# Design review: an antibody Fv against a Cereibacter DUF982 protein

The target was a DUF982 domain-containing protein from Cereibacter, possibly a single domain of it.

Target sequence: MRPKLFEYPYRVIRWSTTGTMIEEVAGAAHFSVALAAFEAALNAWRDEEMTLQQGARIMRKGLRPREAPTADGSARSISEGTD

Starting Fv: VH: QVQLQESGPGLVKPSETLSLTCTVSGGSISSRSYNWGWIRQPPGKGLEWIGSISSRGITDYNPSLKSRVTISVDTSKNQFSLKMNSMTAADTAVYYCAREGELALDGRYRIVIFTFAYWGQGTLVTVSS VL: QSALTQPPSVSGAPGQRVAISCTGSSANNVSIEEAHWYQQLPRTAPKLLIYGNDNRPSGVPDRFSGSQSGTSASLVITGLQPEDEADYFCQSIDSDQVADVFGTGTKVTVL

The site centred on the target's strand from R57 to L63, flanked by Y10, F31 and Q54 and by the helix residues F38, L42 and N43. Binder residues are marked VH or VL, and unmarked residues belong to the target. Numbering is sequential along each chain and follows no antibody scheme.

All structures and effects described here were predicted by computation, and none was tested experimentally. Each variant was built on the running best and compared with it.

## The VH loops along the target strand

Under VH D60F with VH G107D, the predicted interface became neither stronger nor weaker. VH D60 had rested against Q54, whereas the phenylalanine found no lasting partner. VH G107 had only grazed E80, and the aspartate made no stable contact. Neither swap was kept.

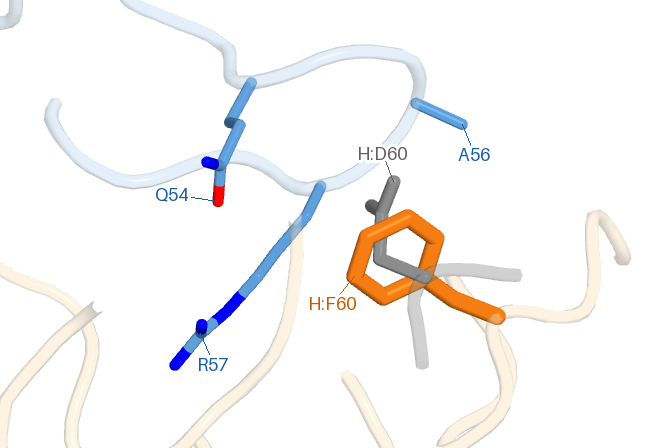
VH D60F near Q54, A56 and R57, with the old side chain in gray, the new one in orange and target residues in blue. The close-ups each come from a single predicted structure, whose polar contacts are dashed; the text goes by what most predictions agree on, which may be fewer bonds.

The predicted effect of VH N35Q on binding was favorable. In CDR-H1, the asparagine had packed against R57 and hydrogen-bonded to the backbone of I58. Glutamine kept these contacts and also packed against I58, suggesting that its extra methylene let the same amide fit the strand more closely. This variant became the running best.

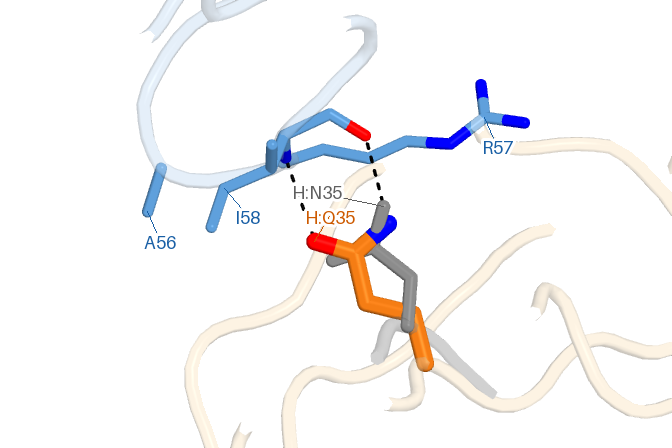
VH N35Q beside target A56, R57 and I58.

The VH Q35G variant showed far poorer predicted binding. Without a side chain, the position lost its hold on R57 and I58, and the Fv shifted. VH F114 came off M59 and CDR-L3 lost packing against P9 and H30, which new contacts at R60 and Q54 apparently could not offset. Glutamine stayed.

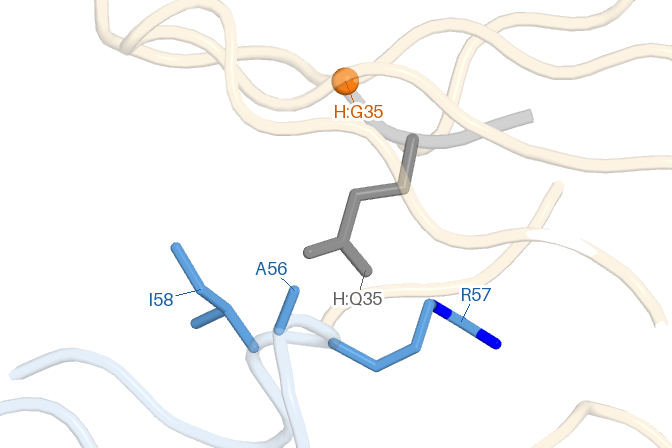
VH Q35G beside target A56, R57 and I58.

## CDR-H3 and the neighbouring VH loops

VH E100M with VH V112M appeared to improve modelled binding. VH M100 replaced a salt bridge to R57 with packing, plausible for a flexible nonpolar chain lying along an arginine. VH M112 kept the backbone hydrogen bond to K61 but lost valine's packing there. The Fv moved, bringing VH R32 to K61, VH S54 to D83 and VH L103 to I78, while VH Q35 lost its R57 packing and its bond to I58. Neither swap could be credited alone, and both were carried forward.

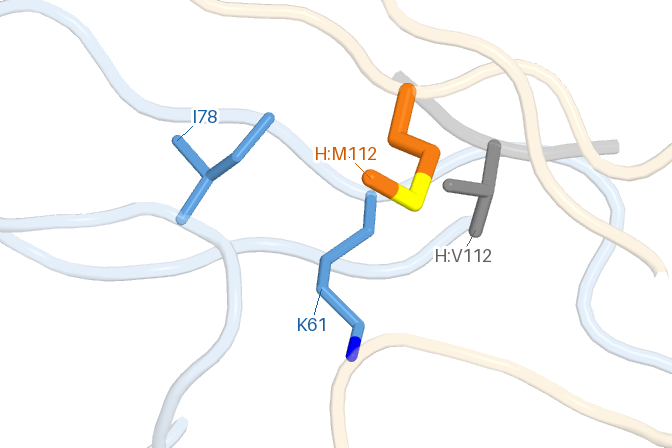
VH V112M with target K61 and I78.

Under VH R110H, the computed interface stayed about as strong. Histidine preserved the backbone pairing with L63 and the packing against I78, and added contact with P65, while VH L103 left I78. The main chain probably mattered more here than the side chain. The swap was not adopted.

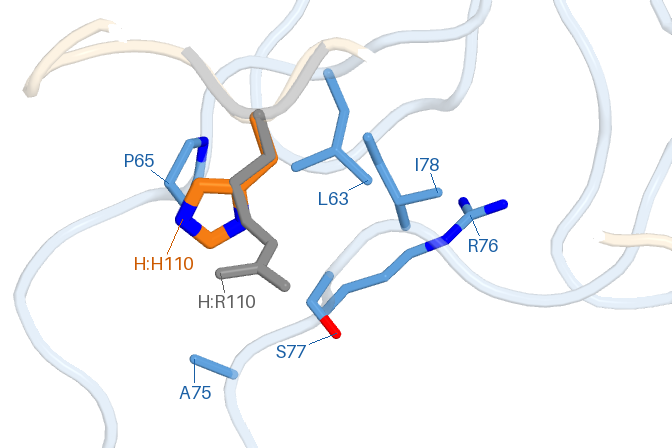
VH R110H with target L63, P65 and I78.

The predicted effect of VH R32Y with VH S55R was neutral. The tyrosine kept the backbone bond to K61 and spread over I78, S79 and E80, while the arginine turned a glancing contact with D83 into a salt bridge. Contacts elsewhere with R57, I78 and Q54 were lost, perhaps cancelling these gains on the target's C-terminal tail. The running best was unchanged.

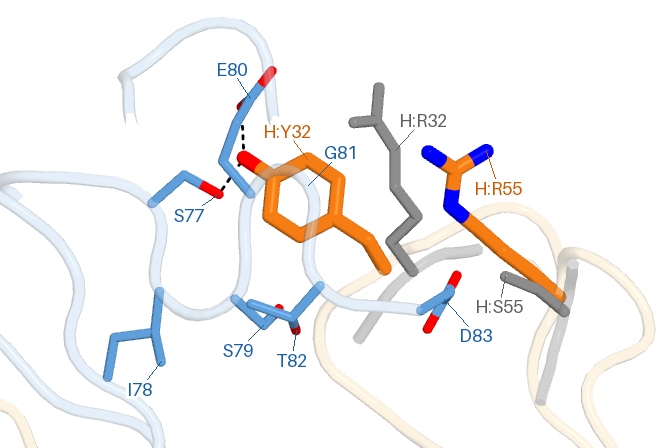
VH R32Y and VH S55R along target residues S77 to D83.

The variant carrying VH S54T and VH Y109L showed poorer predicted binding. VH Y109 had lain against L42, N43 and R64 and hydrogen-bonded to N43; leucine, shorter and lacking a hydroxyl, retained only R64. Threonine lost serine's bond to D83, and VH M100 left R57. Losing the helix contacts was a plausible cause, though the swaps were not tested separately. Both were dropped.

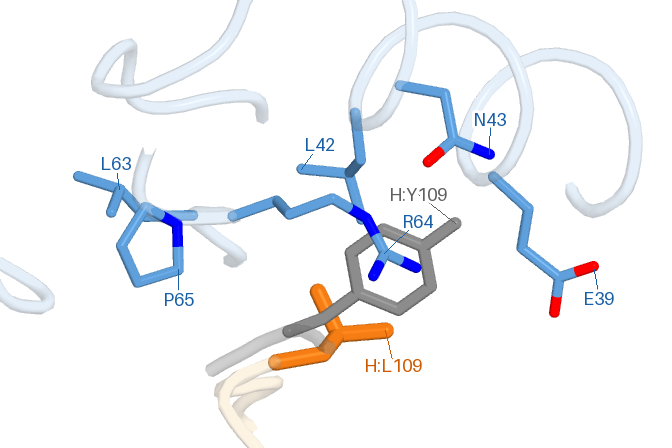
VH Y109L with target L42, N43 and R64.

## CDR-L3, CDR-H2 and CDR-H1 around the strand

VH I58Q with VL D100Y appeared to have no real effect on modelled binding. The glutamine gave up isoleucine's contact with D83, and the tyrosine replaced a salt bridge to R57 with packing. VH D60 formed its own salt bridge to R57, which may have compensated, although VH M100 and VH F114 lost contact with that arginine. Neither swap was retained.

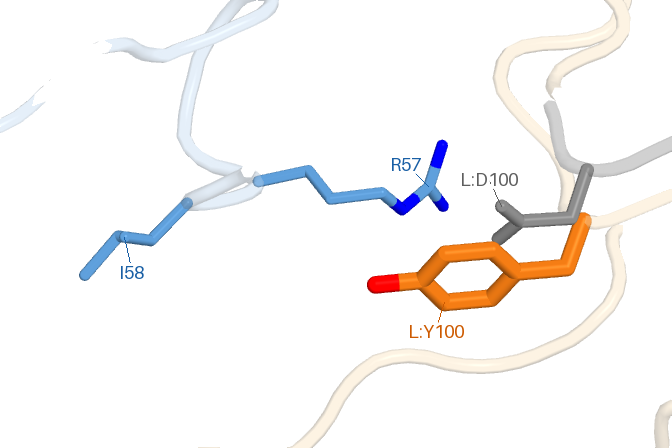
VL D100Y with target R57 and I58.

Under VH R32Q, the predicted interface neither strengthened nor weakened. This CDR-H1 position bonded to K61 through its backbone, which glutamine could supply as readily as arginine. The running best kept arginine.

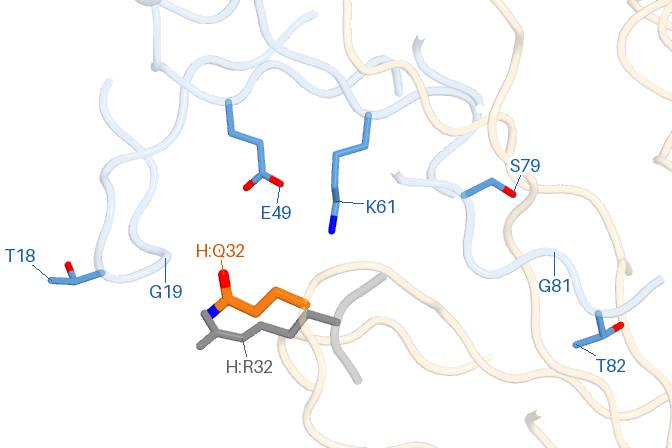
VH R32Q with target T18, G19, E49 and K61.

The computed effect of VH Q35V on binding was strongly detrimental. Glutamine had packed against I58, while the short, branched valine only brushed A56. The Fv shifted, losing the VH contacts with K61, D83 and I78 gained earlier and forming others at A56, R60 and K61. Like glycine, valine seemed to lack the reach and polar tip that held the Fv in place. It was discarded.

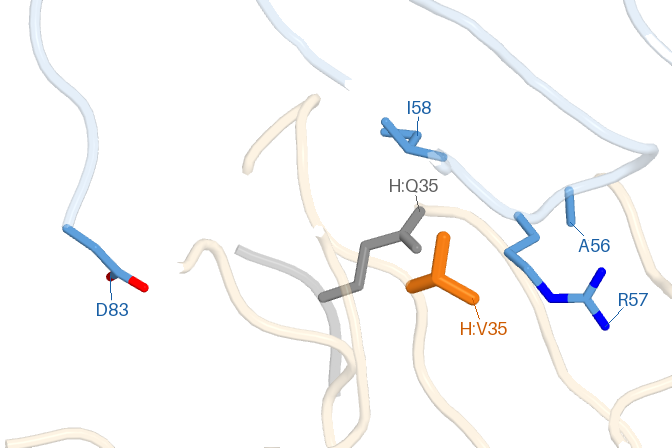
VH Q35V with target A56, R57, I58 and D83.

The variant with VH S55N and VL V98S showed essentially unchanged predicted binding. Asparagine lost serine's faint contact with D83, and the smaller VL S98 merely skimmed Q54, where valine had packed. VL Q97 also lost its backbone bond to Q54. These contacts seemed to contribute little, and the swaps were left behind.

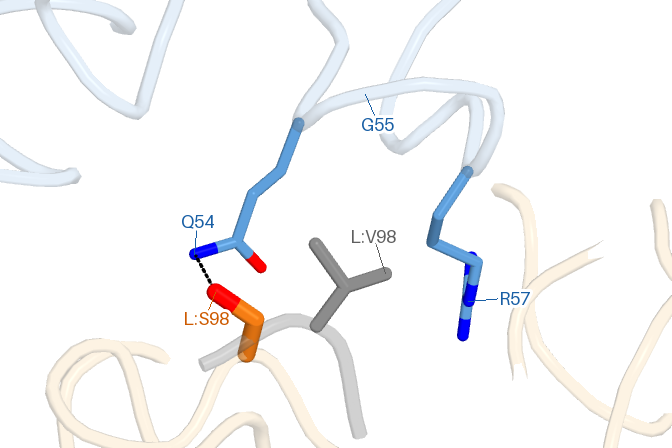
VL V98S with target Q54, G55 and R57.

## The helix face and the Y10 patch

VH Y109G with VL E33L appeared to impair modelled binding. Glycine abandoned L42 and N43 and only grazed L63, R64 and P65. In CDR-L1, leucine packed against Y10 and F31 but could not keep glutamate's hydrogen bond to the F31 backbone. Contacts around R57 also rearranged. The result again pointed to the tyrosine, though a second swap again prevented firm attribution. Neither was kept.

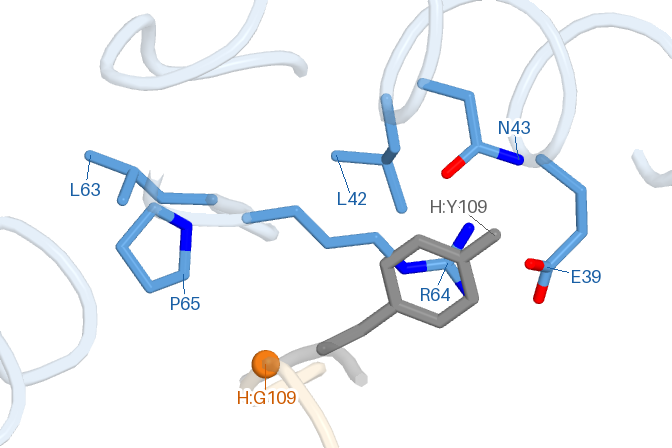
VH Y109G with target L42, N43, L63, R64 and P65.

Under VL I93W, the predicted interface became stronger. This CDR-L3 isoleucine had touched only M59, whereas tryptophan covered Y10, Q54, R57 and M59 and hydrogen-bonded to Q54. A broad ring with a hydrogen-bond donor likely suited this mixed aromatic, aliphatic and polar surface. VL S95 gained packing against Y10, while VL Q97 and VL V98 released Q54 and VH S54 lost its bond to D83. This variant became the running best.

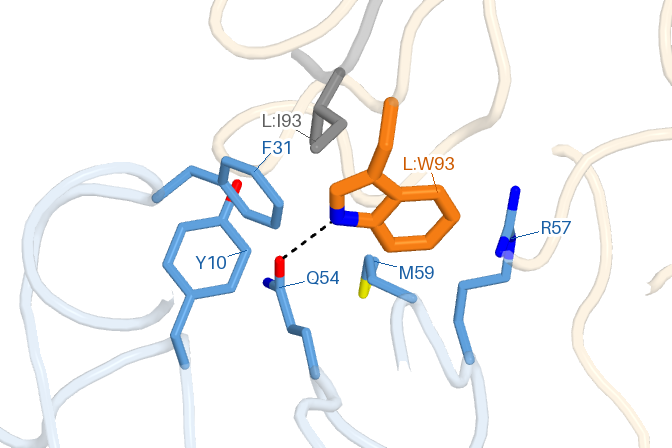
VL I93W with target Y10, F31, Q54, R57 and M59.

## The tip and stem of CDR-H3

The predicted effect of VH G107N on binding was neutral. Neither glycine nor asparagine engaged the target steadily, so the added amide apparently had nothing to work with. VH M112 picked up contact with I78 without evident benefit, and glycine stayed.

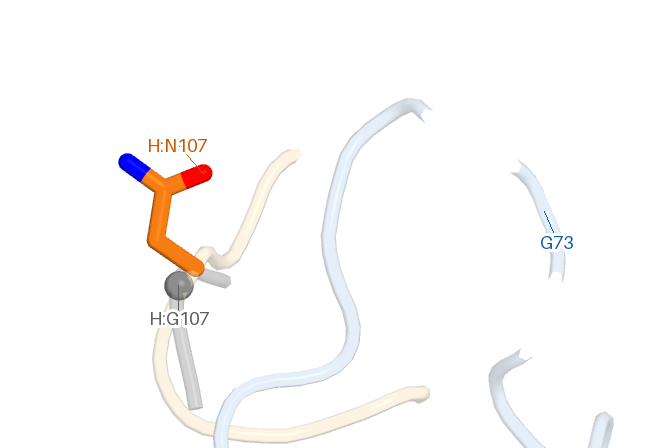
VH G107N with target G73.

The variant combining VH M100Y and VH M112W showed about the same predicted binding. Tyrosine exchanged packing against R57 for packing against I58 and a bond to its backbone. Tryptophan kept the main-chain bond to K61 and lay across K61, G62 and L63. Meanwhile VH Q35 lost its contacts with A56 and I58, and VH F114 its bond to R57, suggesting an even trade. The swaps were not carried forward.

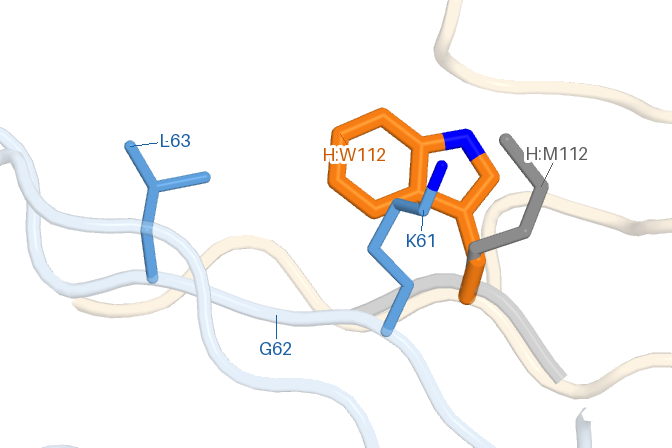
VH M112W with target K61, G62 and L63.

## The whole interface

The best design carried VH N35Q, VH E100M, VH V112M and VL I93W. It was predicted to bind far better than the starting Fv, and its interface was modelled with confidence.

Final Fv: VH: QVQLQESGPGLVKPSETLSLTCTVSGGSISSRSYQWGWIRQPPGKGLEWIGSISSRGITDYNPSLKSRVTISVDTSKNQFSLKMNSMTAADTAVYYCARMGELALDGRYRIMIFTFAYWGQGTLVTVSS VL: QSALTQPPSVSGAPGQRVAISCTGSSANNVSIEEAHWYQQLPRTAPKLLIYGNDNRPSGVPDRFSGSQSGTSASLVITGLQPEDEADYFCQSWDSDQVADVFGTGTKVTVL

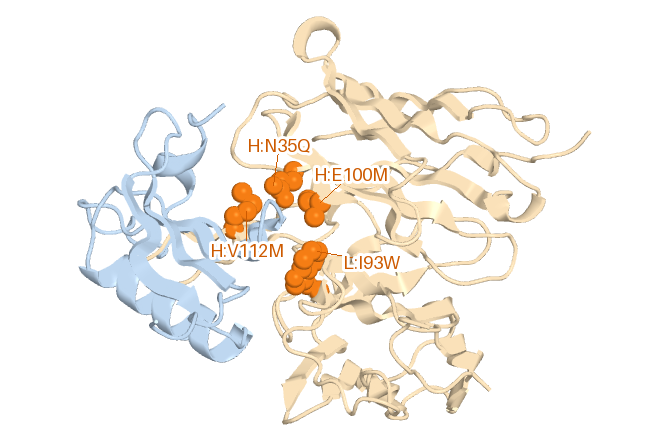
The final complex, with the target in pale blue, the binder in pale orange and side chains that differ from the start as orange spheres.

The predictions favored a binder whose CDR-H3 paired with the target strand, with the backbones of VH R110, VH M112 and VH F114 bonding to L63, K61 and M59. Side chains could vary at VH 110 and VH 112. Nonpolar VH I111, VH I113 and VH F114 supplied packing and VL E34 formed a salt bridge to R60, though none of these was varied. R57 was met by nonpolar VH M100 and acidic VL D100; the methionine's benefit was seen only alongside VH M112.

The clearest predicted preferences were for a long amide, glutamine, at VH 35 to reach A56 and I58, and for a large aromatic, tryptophan, at VL 93 to cover the Y10 patch. Tyrosine at VH 109, against L42 and N43, was favored on less direct evidence. The predictions argued against glycine or valine at VH 35 and, more tentatively, against shrinking VH 109. Extra contacts with the target's tail from VH 32 and VH 55 brought no net predicted gain, so new contacts were best judged together with those they displaced.